How does a small helical protein grip a surface that mixes aromatic rings, aliphatic patches, exposed backbone and charged groups? It must cover the greasy parts without leaving polar atoms unpaired. The target here is an integron-associated effector binding protein domain-containing protein from Bacilli, and the binder has 65 residues in three helices.

Target sequence: MSVYTLEEKDAFTVLGFGTELTSNYTDYMGIAKEKADFWAKVTTDGTLEKLKALADDSFVFAVNEAYDNKMMYYVGVLTNETLPDATRVIQFPKGTYVVVKGDAATAEELKDTLTSLAFGQALVEEQNYEYVGGPNAAVEMGTHDGKFFGEMWIPVVEK

Starting binder: RSLLDEFDELYDFLIRLDDPTRDLIERFYDNFRNNPDDIPDPERYLFAFKELASYYMREYERRRR

All structures and binding effects described here come from prediction rather than measurement. Each candidate makes substitutions in the current lead, the best binder so far, and is compared with it.

## Candidate 1

Binder Leu24, in helix 2, rests on target Leu123 and Val124. Binder Tyr55, in helix 3, hydrogen-bonds to target Asn64 and lies against Thr115 and Phe119. How do Leu24Tyr and Tyr55Ser rate together?

Result: Harmful to binding, most likely. The binder cannot be placed reliably. Crowding at position 24 or lost nonpolar surface at 55 could be responsible.

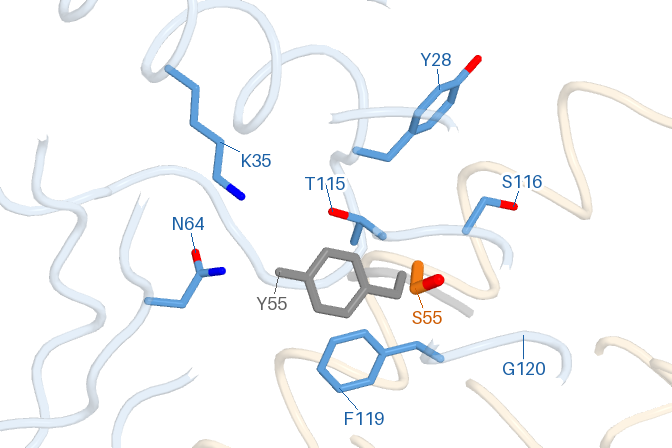
Tyr55Ser near target Asn64, Thr115 and Phe119, with the old side chain gray, the new one orange and target residues blue. These views use one predicted model apiece and draw its polar contacts as dashes; the discussion ignores those that don't recur across predictions.

## Candidate 2

Binder Phe28, in helix 2, covers target Tyr131 and Val132, and binder Tyr45, in helix 3, also meets Val132. What is the expected effect of Phe28Val with Tyr45Phe?

Result: They are expected to diminish binding, and no dependable complex emerges. Both alter the cover over one target loop, but their effects cannot be separated.

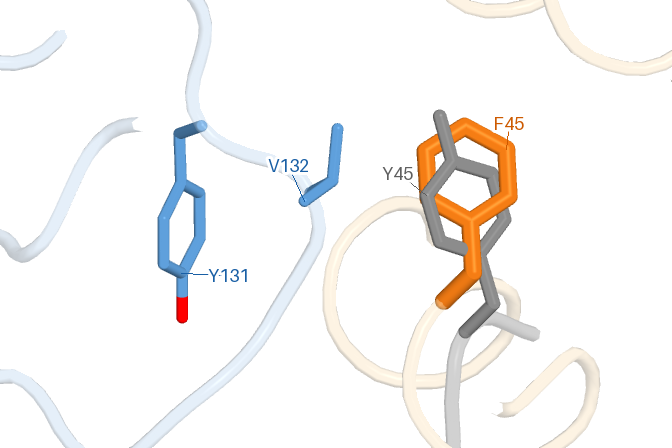
Tyr45Phe beside target Tyr131 and Val132.

## Candidate 3

Does Phe28Arg alone, removing the ring that lies on target Tyr131 and Val132, damage the interface?

Result: No, binding likely holds, and the lead stays. Arg28 hydrogen-bonds to the backbone of target Tyr131, which may offset the lost packing.

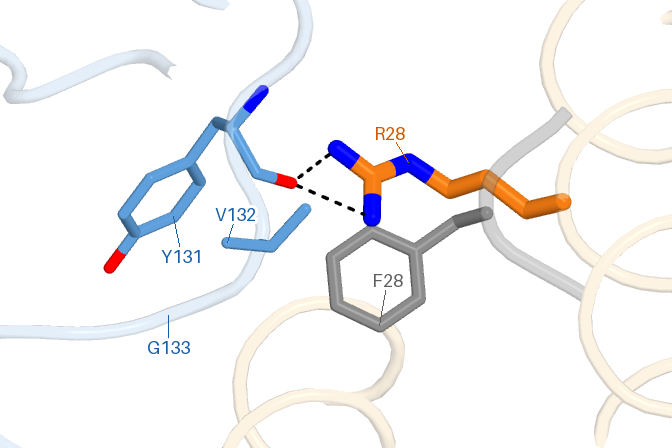
Phe28Arg beside target Tyr131, Val132 and Gly133.

## Candidate 4

In helix 3, binder Phe47 sits against target Ala66, Asn69 and Lys70, while binder Ala53 grazes target Tyr25. How do Phe47Met and Ala53Val rate?

Result: Neutral, most likely, so neither is kept. Met47 reaches target Ala66 and Met71, and Val53 settles against Tyr25, but binder Phe13 leaves target Thr26. Gains and losses seem to balance.

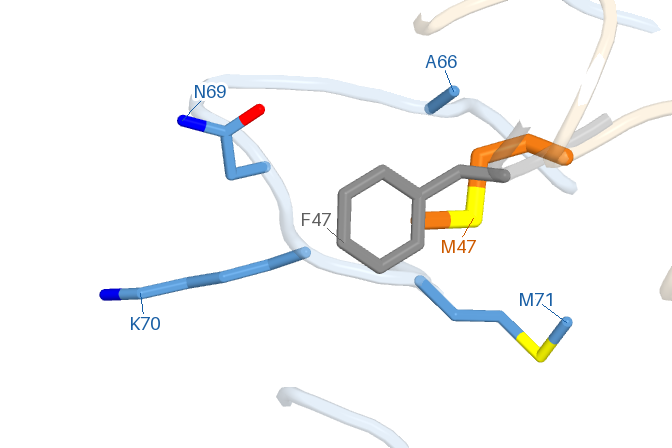
Phe47Met among target Ala66, Asn69, Lys70 and Met71.

## Candidate 5

Binder Arg58, in helix 3, leans on target Tyr28, hydrogen-bonds to it and Ser116, and forms a salt bridge with Asp112. What should Arg58Trp do to binding?

Result: It is expected to have little effect, and the lead stands. Trp58 lies against target Tyr28 and Met29, so its broad ring may compensate for the missing polar bonds.

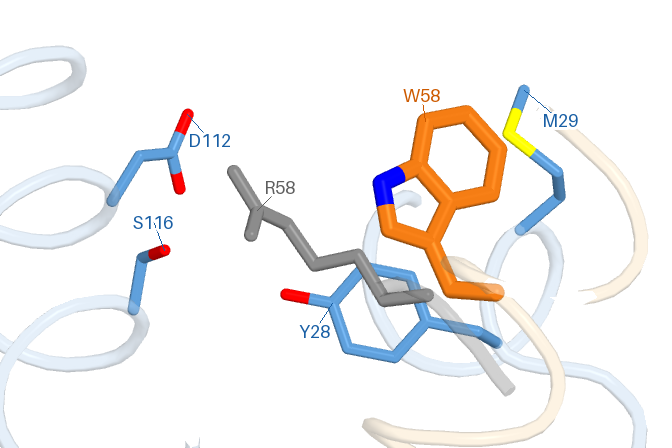
Arg58Trp with target Tyr28, Met29, Asp112 and Ser116.

## Candidate 6

In helix 3, binder Ala48 lightly brushes target Ala66, Tyr131 and Gly133, and binder Glu59 hydrogen-bonds to target Ser116. Do Ala48Asn and Glu59Met damage the interface?

Result: Yes, binding likely suffers, and the binder's placement becomes uncertain. Asparagine may fit poorly in a tight space, and methionine gives up the hydrogen bond. Either could matter.

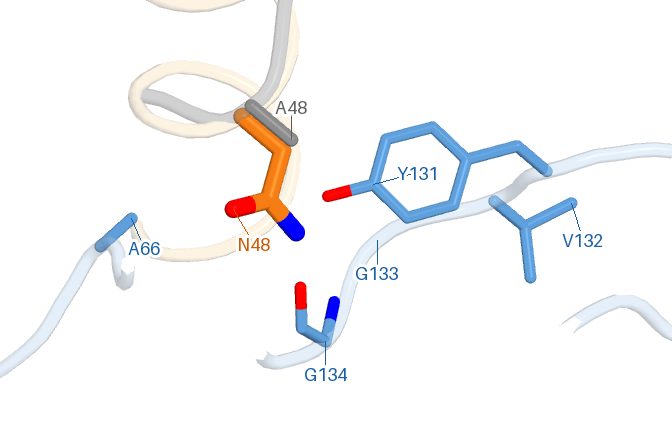
Ala48Asn near target Ala66, Tyr131 and Gly133.

## Candidate 7

Binder Lys50, in helix 3, lies along target Tyr25. How does Lys50Met rate?

Result: Harmful, most likely, with no trustworthy bound arrangement. Methionine could also cover a ring, so packing does not explain this. Lysine's charge may contribute.

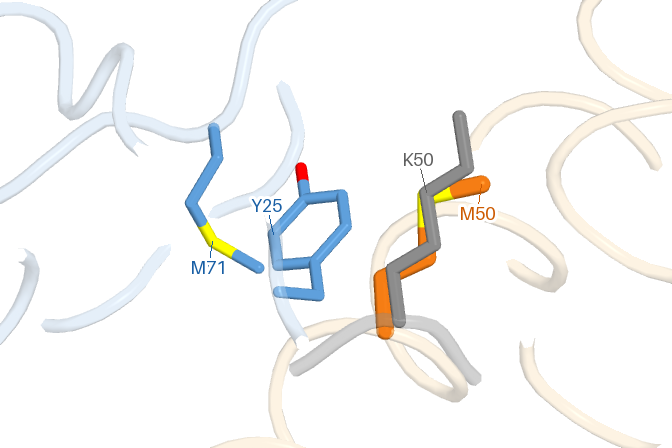
Lys50Met near target Tyr25 and Met71.

## Candidate 8

Binder Ser54, in helix 3, shares a backbone-to-backbone hydrogen bond with target Tyr25. What is the expected effect of Ser54Thr?

Result: It is expected to enhance binding and becomes the current lead. Thr54 hydrogen-bonds to the backbone of target Tyr25 and nestles against Tyr28 and Ile31. The added methyl probably fills a nonpolar gap while the hydroxyl remains available.

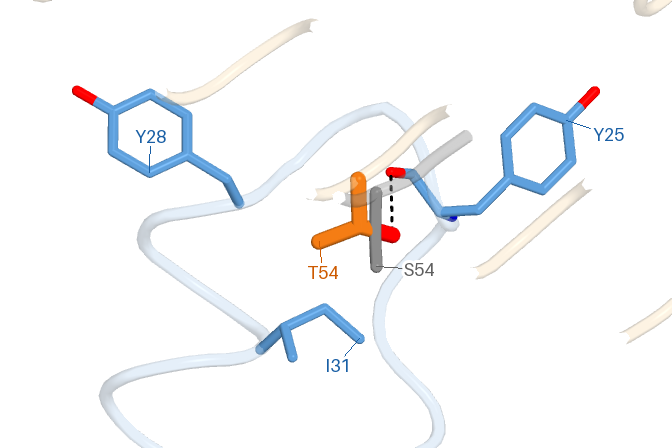
Ser54Thr among target Tyr25, Tyr28 and Ile31.

## Candidate 9

Binder Asn31, in helix 2, hydrogen-bonds to target Glu130, and binder Arg58 engages target Tyr28, Asp112 and Ser116. Do Asn31Lys and Arg58Lys damage the interface?

Result: No, they likely benefit binding, and both are carried forward. Lys31 forms a salt bridge with target Glu130 and touches Val132. Lys58 retains target Tyr28 and Asp112 but releases Ser116. The new charge pair is a plausible cause, though neither substitution is tested alone.

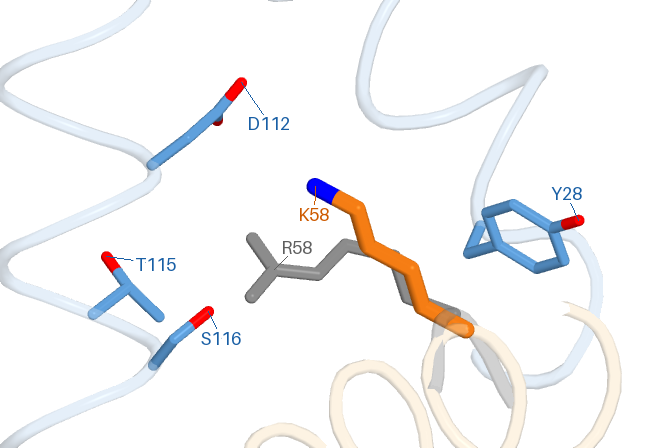
Arg58Lys with target Tyr28, Asp112 and Ser116.

## Candidate 10

Binder Thr21, in the loop before helix 2, touches target Val124. How does Thr21Asn rate?

Result: Beneficial, most likely, and it joins the lead. Asn21 only skims target Gly120, while binder Glu51 gains contact with target Met71. Local contacts do not explain the gain; asparagine may suit the loop's shape.

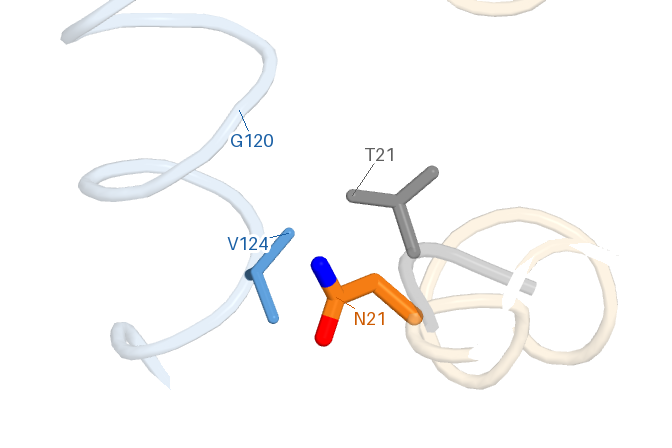
Thr21Asn near target Gly120 and Val124.

## Candidate 11

Binder Lys31 pairs with target Glu130 and, like binder Tyr45, touches target Val132. What should Lys31Met with Tyr45His do to binding?

Result: They are expected to diminish it. Both new residues still reach Val132, but the salt bridge from position 31 disappears, although binder Arg27 takes up Glu130. That loss or histidine's smaller, more polar ring may be the cost.

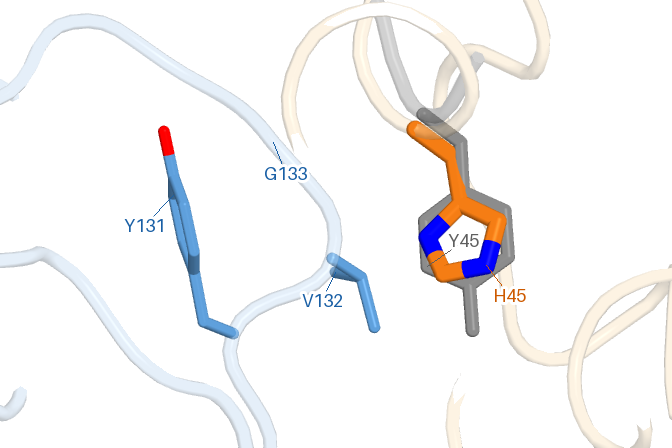
Tyr45His beside target Tyr131, Val132 and Gly133.

## Candidate 12

In the current lead, binder Ala48 presses against target Tyr131. Does Ala48Gly damage the interface?

Result: Yes, binding likely suffers badly. Gly48 hardly reaches Tyr131, and binder Arg27 loses its bond to the backbone of target Glu126. Removing the methyl probably leaves a gap and loosens helix 3.

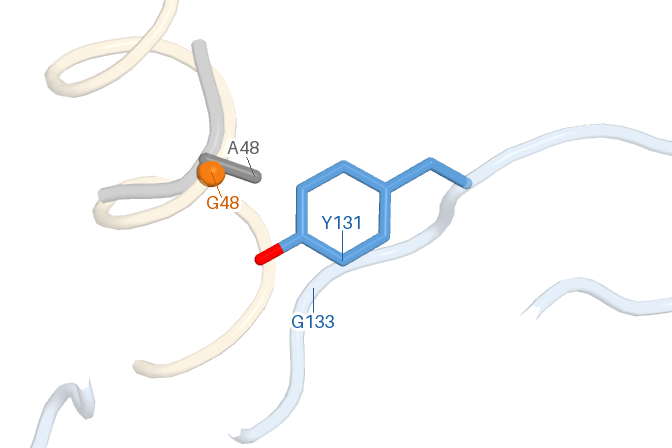
Ala48Gly beside target Tyr131 and Gly133.

## Candidate 13

Binder Tyr55 now covers target Ser116, Phe119 and Gly120, while the binder's terminal Arg65 has no lasting partner. How do Tyr55Val and Arg65Gln rate?

Result: Beneficial, most likely, and both enter the lead. Val55 keeps contact with target Phe119, Gln65 remains free, and binder Glu59 regains a hydrogen bond to target Ser116. A compact nonpolar residue may seat the helix better, though the tail's contribution cannot be excluded.

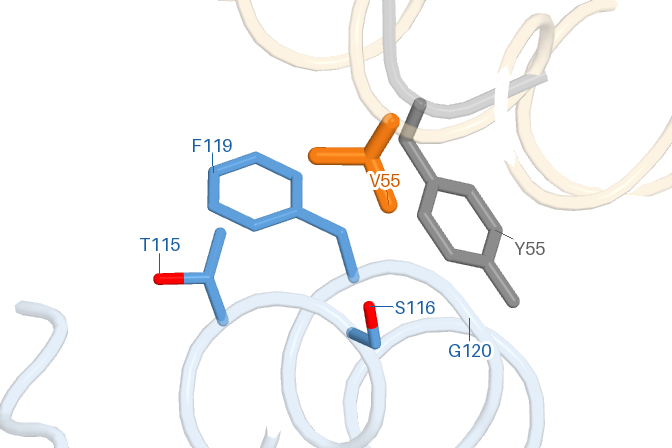
Tyr55Val near target Ser116, Phe119 and Gly120.

## Candidate 14

In helix 3, binder Glu43 hydrogen-bonds to the backbone of target Asn69, and binder Phe47 spans target Ala66, Asn69, Lys70 and Met71. What is the expected effect of Glu43Asn with Phe47Asn?

Result: They are expected to diminish binding. Asn43 scarcely meets Asn69, and Asn47 retains only Ala66. The shorter side chains seem unable to cover this patch.

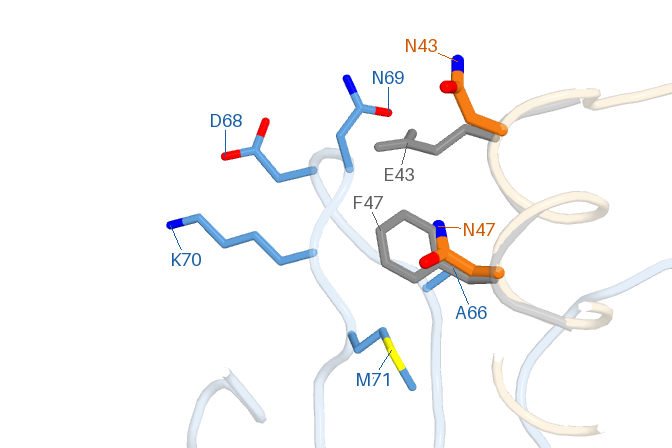
Glu43Asn and Phe47Asn near target Ala66, Asn69, Lys70 and Met71.

## Candidate 15

Binder Tyr45 rests on target Val132. Does Tyr45Lys damage the interface?

Result: Yes, predicted binding falls sharply. Lys45 makes only glancing contact with Val132. In helix 2, binder Leu24 leaves target Leu123, and binder Arg27 loses its bonds to the backbone of Leu123 and Val124. Tyrosine may therefore both cover the valine and brace the neighboring helix.

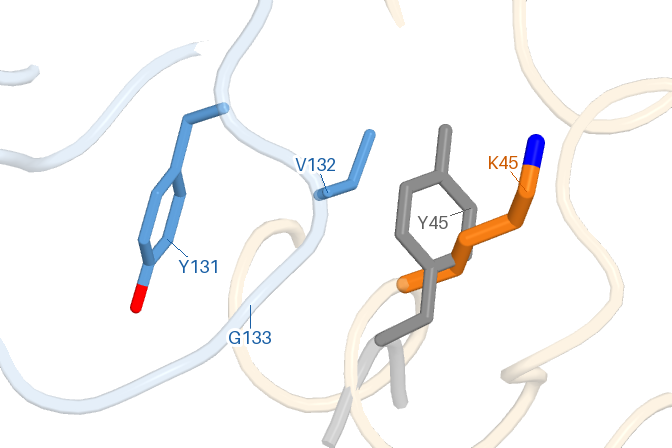
Tyr45Lys beside target Tyr131, Val132 and Gly133.

## Candidate 16

Binder Glu61, late in helix 3, touches target Tyr28. How does Glu61Ile rate?

Result: Neutral, most likely, so glutamate stays. Ile61 touches the same ring, suggesting that this contact tolerates either polar or nonpolar chemistry.

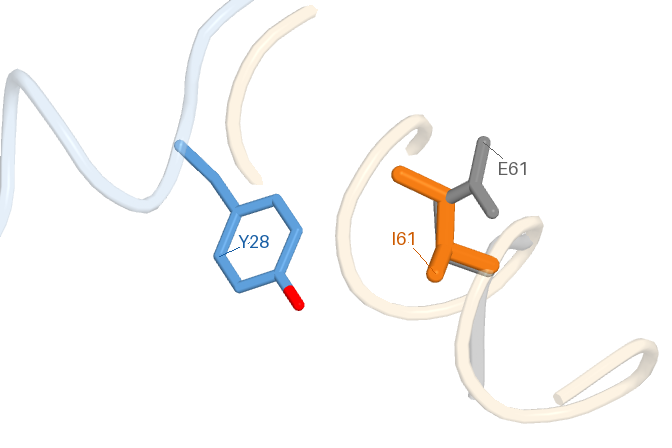
Glu61Ile beside target Tyr28.

## What this target wants

The best design overall is candidate 13, carrying Thr21Asn, Asn31Lys, Ser54Thr, Tyr55Val, Arg58Lys and Arg65Gln. It is predicted to bind far better than the starting binder, with a confidently modelled interface.

Final binder: RSLLDEFDELYDFLIRLDDPNRDLIERFYDKFRNNPDDIPDPERYLFAFKELATVYMKEYERRRQ

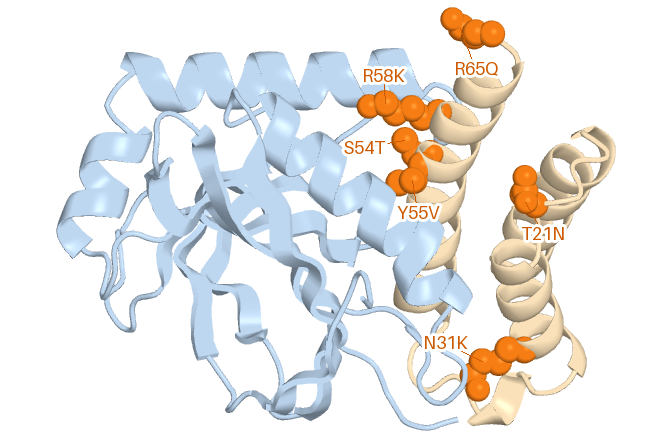
The whole final complex, with the target pale blue, the binder pale orange and side chains that differ from the start as orange spheres.

The predictions favor a closely fitted helix 3. On the binder, that means tyrosine at 45 over target Val132, alanine at 48 against Tyr131, lysine at 50 along Tyr25, and threonine at 54 bonding to Tyr25's backbone beside Tyr28 and Ile31. With less certainty, since the evidence comes from paired substitutions, they favor a sizeable nonpolar residue at 47 and valine at 55 against target Phe119.

Around this core, the favored design keeps binder Leu24 on target Leu123 and Val124, binder Arg27 bonded to the nearby backbone, and asparagine in the loop at 21. Its lysines at 31 and 58 pair with target Glu130 and Asp112, although tryptophan at 58 appears tolerated, as do arginine at 28 and isoleucine at 61.

The predictions argue most strongly against lysine at binder position 45 and glycine at 48. They also disfavor methionine at 50 and shortening both 43 and 47 to asparagine.